The target is a DUF3892 domain-containing protein from Chloroflexota.

Target sequence: MTVHLPQPEYRDAPRPRHWSRQSQPIAPAEILVDRLQNGWILGKVVKCQRYEYGPGRSVNIYHFTLTSNGETTQIPVHSNPVVRRLIHENNLQIVPLD

Starting minibinder sequence: SMFLRILEGTVEEILRDAENGGFSEEDMELAALLAKSIGQTVVYELLAEAAESVRRGDKKMVKDFLRKAKKLLEEALRQ

Predicted structure:
């Protein structure tokens, strides 16, 4: 395991193991996985931001809460099979953002 | 383990989409990265080959690789 998780070449390859909301408003999903594998505690509520970009066309952005050593942060990620399964496996409650 | 269950469920969803004609190289690449991160080396290789097969337009190979990956994950979950 000598490299960070690879990304599709034209989209997000390769990404650092840290993420800044100011430089990248949506985090790569591997940031979430990496945090959880490093002992961060997953909050039980996930806020869903629904972005509508046309009639009948929308995308979901899930805002996860992670806590470690009293520090809490929000990690927004695009919906994908991995994050949907994470929500399911941890029985997270989905609520609307705002 | 939670991540093994997540990986199996993810592969199952990707396979179901592929069987319905929906091929997402991006989803396969993310699943491959998860497999690698939890030490599922053979599953990682199968998912990477599935993504490569999408790039080549080889739909049969995509499904074959995904089915093999799913089977290995089901076996791993039984242990």
């Amino acid at each position: 395991m000598t490299v960070h998780l690879p990304q599709p070449e034209y989209r997000d390859a390769p990404r650092p193991r840290h993420w800044s909301r100011q430089s990248q408003p949506i985090a790569p999903a591997e940031i979430l996985v990496d945090r959880l594998q490093n002992g961060w505690i997953l909050g039980k509520v996930v806020k869903c931001q629904r972005y509508e970009y046309g009639p009948g066309r929308s995308v979901n952005i899930y805002h996860f809460t992670l806590t470690s050593n009293g520090e809490t942060t929000q990690i927004p990620v695009h919906s994908n099979p991995v994050v949907r399964r994470l929500i399911h496996e941890n029985n997270l409650q989905i609520v609307p953002l705002d | 383990s939670m991540f093994l269950r997540i990986l199996e469920g993810t592969v199952e969803e990707i396979l179901r989409d592929a069987e319905n004609g929906g091929f997402s190289e991006e989803d396969m690449e993310l699943a491959a990265l998860l497999a690698k991160s939890i030490g599922q080396t053979v599953v990682y290789e199968l998912l990477a080959e599935a993504a490569e097969s999408v790039r080549r337009g080889d739909k049969k190979m995509v499904k074959d690789f995904l089915r093999k990956a799913k089977k290995l994950l089901e076996e791993a979950l039984r242990q």

All structures and effects on binding described here are computed predictions, presumably reasonable but not measured.

## Mutant 1: L34F

Problem: Is the binder improved by L34F?

Solution: It appears not; predicted binding worsens. In the binder's second helix, Leu34 rests against target Val33 and Val82. Phenylalanine reaches the same pair, but binder Met2 loses contact with target Leu86, so the larger ring may disturb the fit elsewhere. Leu34 stays.

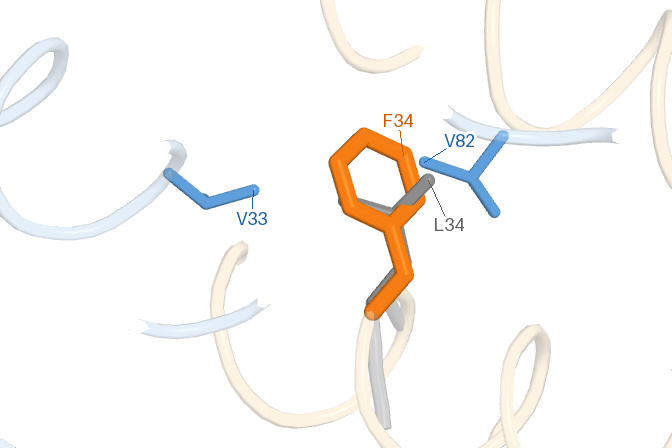
L34F beside target Val33 and Val82 (blue), with the old side chain gray, the new one orange and the old binder laid onto the new pose. These views use one predicted model apiece and draw its polar contacts as dashes; the text goes by what most predictions agree on, which may be fewer bonds.

## Mutant 2: I6D

Problem: True or false: I6D is predicted to bind less tightly than the starting design.

Solution: True, and by a large margin. Ile6, in the binder's first helix, sits against target Arg85, Leu86 and Glu89. With aspartate, the binder cannot be placed reliably on the target. Burying a negative charge beside a leucine and a glutamate is probably costly. The mutation is dropped.

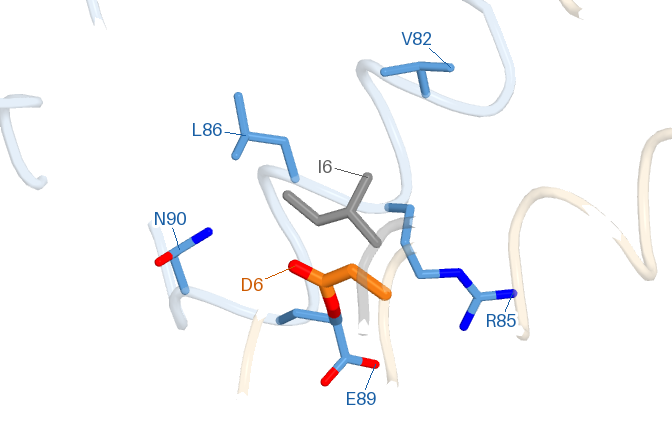
I6D with target Val82, Arg85, Leu86, Glu89 and Asn90.

## Mutant 3: R5K

Problem: Summarise the binding consequence of R5K.

Solution: Predicted binding is essentially unaltered. Arg5, in the binder's first helix, forms a salt bridge with target Glu89, whereas lysine only grazes target Arg85 and Glu89. Binder Leu30 and Leu33 gain contact with target Glu30, while binder Met2 leaves target Leu86. The retained positive charge and new packing may offset the losses. Arg5 stays.

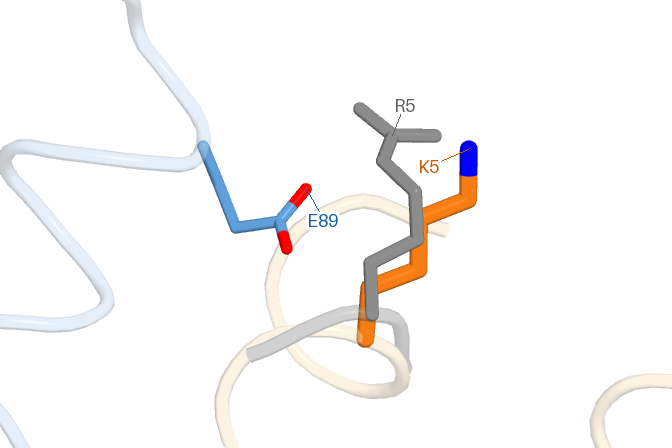
R5K beside target Glu89.

## Mutant 4: I6V

Problem: Evaluate I6V: better binder, worse binder, or equivalent?

Solution: A better binder, as modelled. Valine is one carbon smaller than isoleucine yet still meets target Arg85, Leu86 and Glu89. Binder Met2 now reaches target Asn90, and binder Leu30 and Leu33 reach target Glu30. A smaller nonpolar side chain may let both helices settle more comfortably. I6V becomes the best design so far.

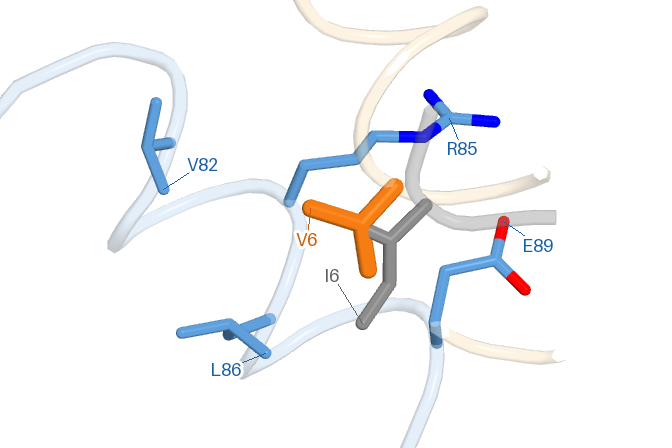
I6V among target Val82, Arg85, Leu86 and Glu89.

## Mutant 5: D27Y

Problem: Does D27Y reduce the binder's affinity for the target?

Solution: Yes, predicted affinity decreases. Asp27, in the binder's second helix, lies against target Pro81. Tyrosine keeps that contact and adds target Asn80, but the binder shifts position, suggesting that the ring fits only at the expense of the wider interface. Asp27 is retained.

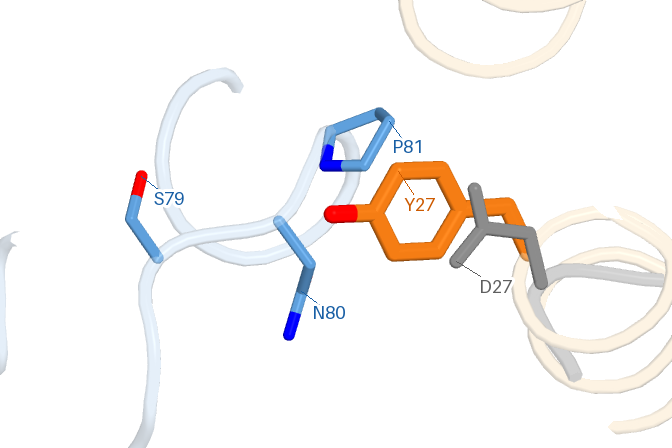
D27Y near target Ser79, Asn80 and Pro81.

## Mutant 6: E45L

Problem: Is the binder improved by E45L?

Solution: It appears not; computed binding worsens. Glu45, in the binder's third helix, only brushes target Arg11, and leucine finds no consistent partner. A loose attraction between opposite charges may be lost, but so faint a contact does not clearly explain the result. Glu45 stays.

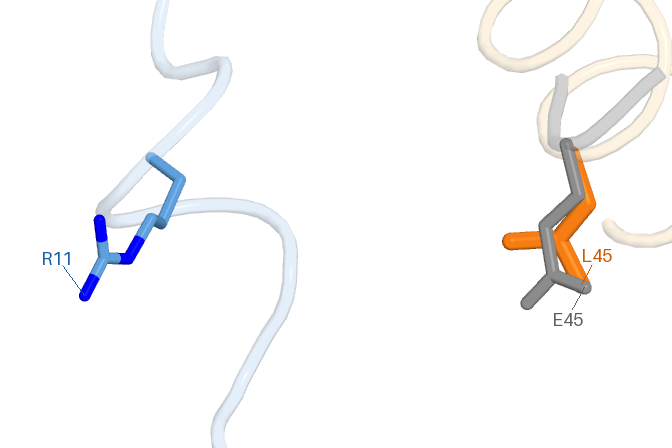
E45L with target Arg11.

## Mutant 7: R5N

Problem: True or false: R5N binds less tightly than the best design so far.

Solution: True, it is predicted to bind less tightly. Binder Arg5 now both leans on target Glu89 and forms a salt bridge with it. The shorter, neutral asparagine still touches that glutamate but cannot pair with its charge, which probably accounts for the decline. The mutation is discarded.

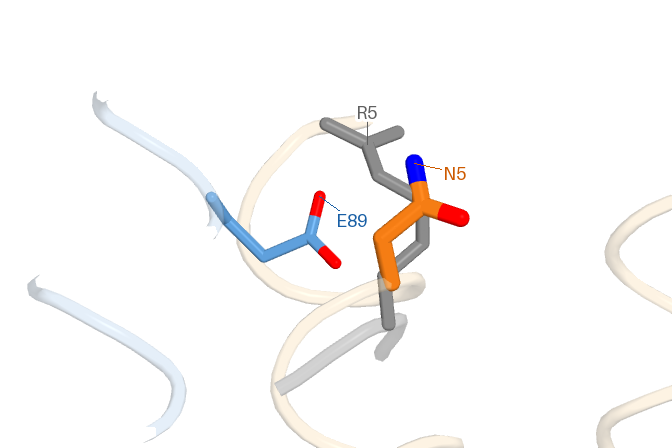
R5N beside target Glu89.

## Mutant 8: R5Y

Problem: Summarise the binding consequence of R5Y.

Solution: Reduced binding is predicted. Tyrosine preserves contact with target Glu89 but gives up the salt bridge. Both a small and a large neutral residue fall short here, whereas lysine is tolerated in the starting design, so positive charge seems to matter more than size. Binder Arg5 stays.

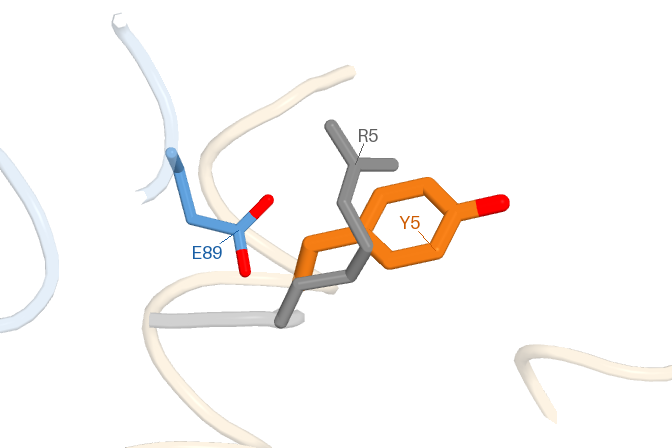
R5Y next to target Glu89.

## Mutant 9: T10A

Problem: Evaluate T10A: better binder, worse binder, or equivalent?

Solution: The prediction is a better binder. Thr10, in the binder's first helix, faces target Pro81 and Val82. Alanine keeps both contacts, and binder Ile14 now meets the proline too. Removing a branched, polar side chain may allow a snugger fit against this nonpolar patch. T10A is carried forward with I6V.

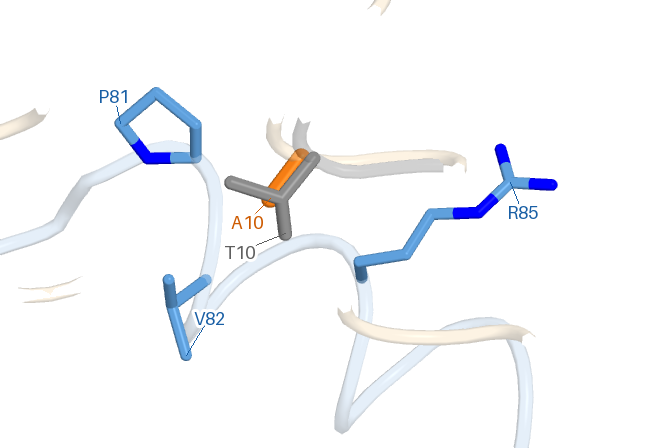
T10A with target Pro81, Val82 and Arg85.

## Mutant 10: V6R

Problem: Does V6R reduce the binder's affinity for the target?

Solution: Yes, predicted affinity falls sharply. Binder Val6 nestles among target Arg85, Leu86 and Glu89, but with arginine no dependable bound arrangement emerges. Together with I6D, this suggests that the site rejects charge of either sign, and arginine's length may add crowding. Val6 stays.

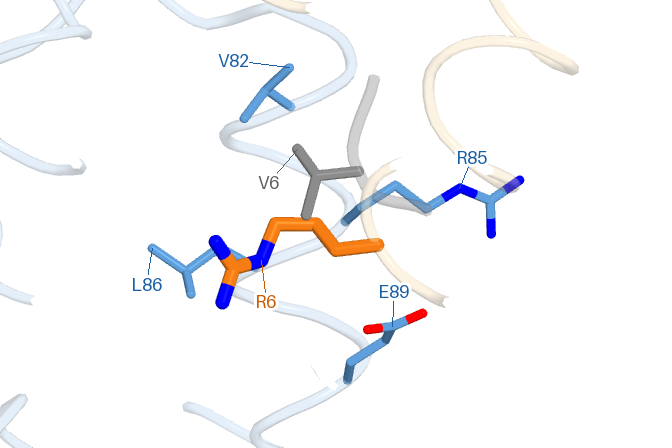
V6R with target Val82, Arg85, Leu86 and Glu89.

## Mutant 11: F3Y

Problem: Is the binder improved by F3Y?

Solution: It appears not; predicted binding hardly changes. Phe3, early in the binder's first helix, contacts target Leu36 and Gln37. Tyrosine keeps the former and trades the latter for target Leu86, while binder Met2 moves from that leucine to target Glu89. The added hydroxyl seems to rearrange contacts without net benefit. Phe3 is retained.

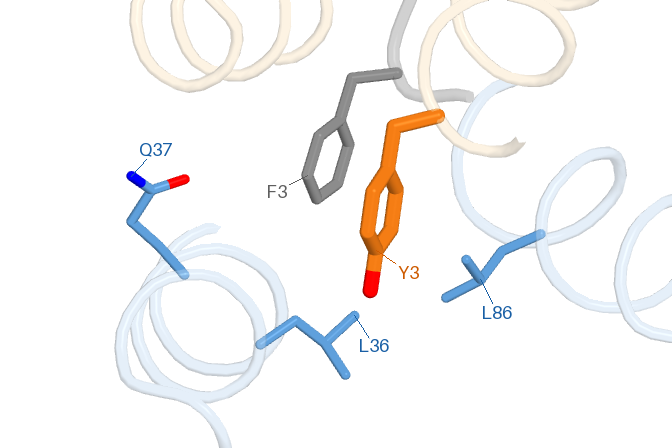
F3Y near target Leu36, Gln37 and Leu86.

## Mutant 12: L33Y

Problem: True or false: L33Y binds less tightly than the best design so far.

Solution: False; it is expected to bind more tightly. Leu33, in the binder's second helix, lies against target Arg15 and Glu30. Tyrosine hydrogen bonds to target Arg15 and Asp34 and spreads across target Glu30, Val33 and Asp34. Its ring and hydroxyl probably suit this largely charged surface better than leucine does.

The gain apparently outweighs two losses: the salt bridge from binder Lys36 to target Asp12, and the contact between binder Ser37 and target Gln37. L33Y joins I6V and T10A.

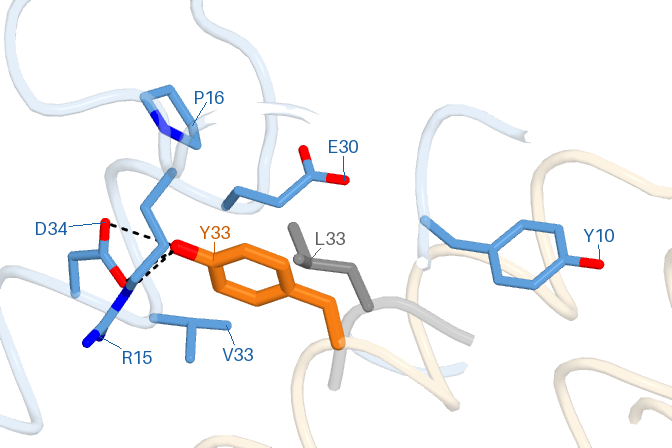
L33Y with target Tyr10, Arg15, Pro16, Glu30, Val33 and Asp34.

## Mutant 13: E29F

Problem: Summarise the binding consequence of E29F.

Solution: Modelled binding is about the same. Glu29, in the binder's second helix, has no lasting contact with the target. Phenylalanine reaches target Tyr10, but this contact may be too peripheral to help. Glu29 stays.

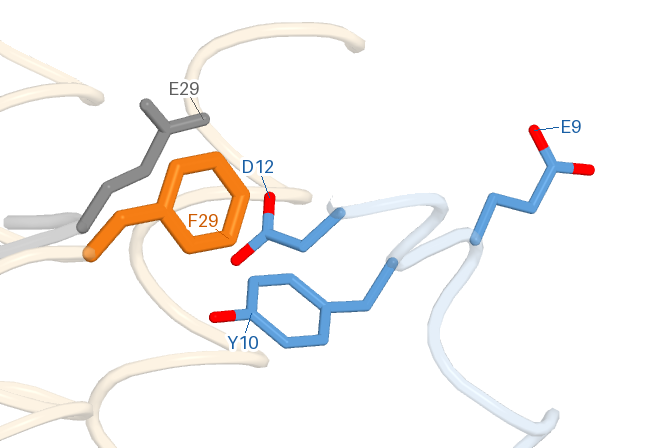
E29F near target Glu9, Tyr10 and Asp12.

## Mutant 14: V6A

Problem: Evaluate V6A: better binder, worse binder, or equivalent?

Solution: Roughly equivalent, by prediction. Alanine keeps valine's contacts with target Arg85 and Leu86 but no longer reaches target Glu89. Binder Met2 switches from target Leu86 to Glu89, while binder Phe3 and Ser37 pick up target Leu86 and Gln37, respectively. These adjustments may compensate for the smaller side chain. Val6 is retained.

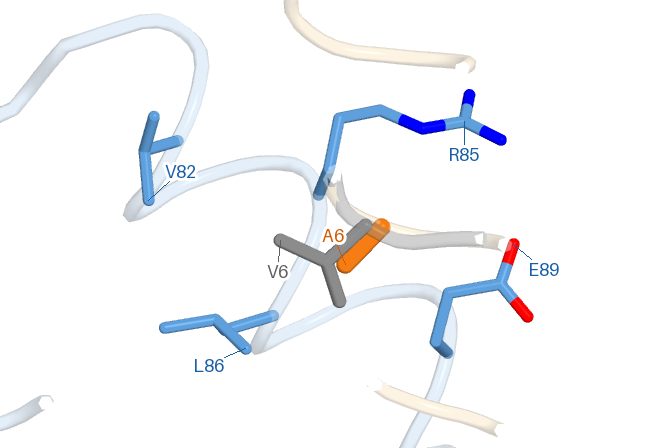
V6A among target Val82, Arg85, Leu86 and Glu89.

## Mutant 15: I14W

Problem: Does I14W reduce the binder's affinity for the target?

Solution: No, computed affinity seems steady. At this position in the binder's first helix, isoleucine and tryptophan both touch target Pro81. Binder Met2, Phe3 and Val6 gain contacts with target Glu89, Leu86 and Val82, respectively, but binder Phe3 loses target Gln37 and binder Asp27 loses target Pro81. The changes appear to cancel, and Ile14 stays.

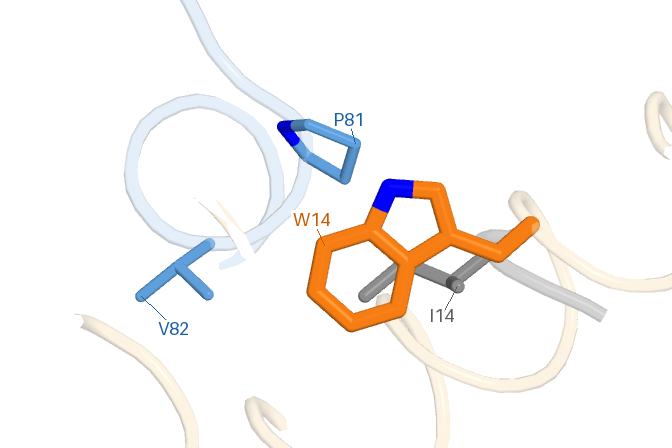
I14W beside target Pro81 and Val82.

## Mutant 16: E29L

Problem: Is the binder improved by E29L?

Solution: It appears not; predicted binding is much the same. Binder Glu29 has no regular partner on the target, and leucine only skims target Tyr10. As with E29F, a nonpolar side chain here seems to offer little. The mutation is not kept.

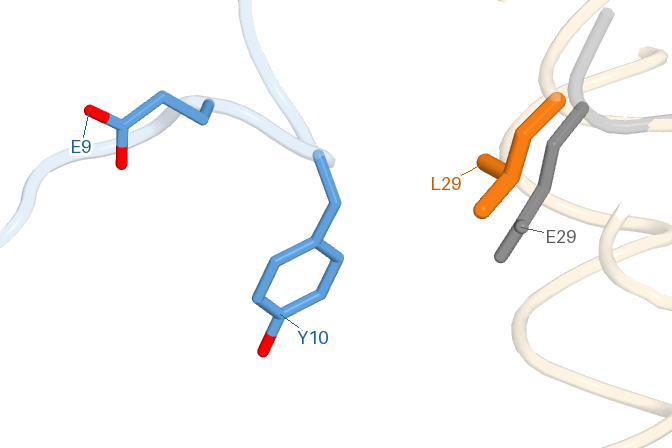
E29L near target Glu9 and Tyr10.

## What the predictions favor

The best design overall is I6V/T10A/L33Y. It is predicted to bind far better than the starting design, and its interface is modelled with confidence.

Final sequence: SMFLRVLEGAVEEILRDAENGGFSEEDMELAAYLAKSIGQTVVYELLAEAAESVRRGDKKMVKDFLRKAKKLLEEALRQ

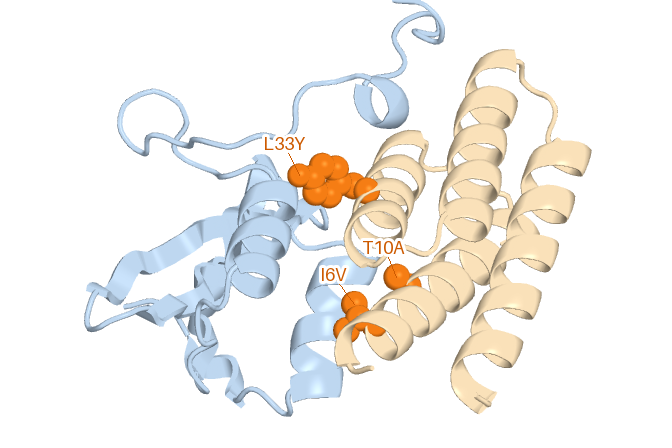
The whole final complex, with the target pale blue, the binder pale orange and the I6V/T10A/L33Y side chains as orange spheres.

The binder's first helix runs along the target helix spanning Pro81 to Asn90. Here the predictions favor small nonpolar side chains: valine or alanine at binder position 6 and alanine at position 10. They also favor a positive charge at binder position 5, opposite target Glu89. Around these, binder Glu13 forms a salt bridge with target Arg84, the backbone of binder Gly9 hydrogen bonds to target Arg85, and binder Met2, Phe3 and Ile14 add packing.

On the binder's second helix, Leu30 covers target Ala29, Glu30 and Val82. The predictions favor tyrosine at binder position 33, where it combines packing with hydrogen bonds to target Arg15 and Asp34.

In the binder, the predictions argue against a charge at position 6 above all, and also against neutral replacements for Arg5, tyrosine at 27, phenylalanine at 34 and leucine at 45. Extra bulk at positions 3 and 14, or a nonpolar residue at 29, is tolerated but brings no expected gain.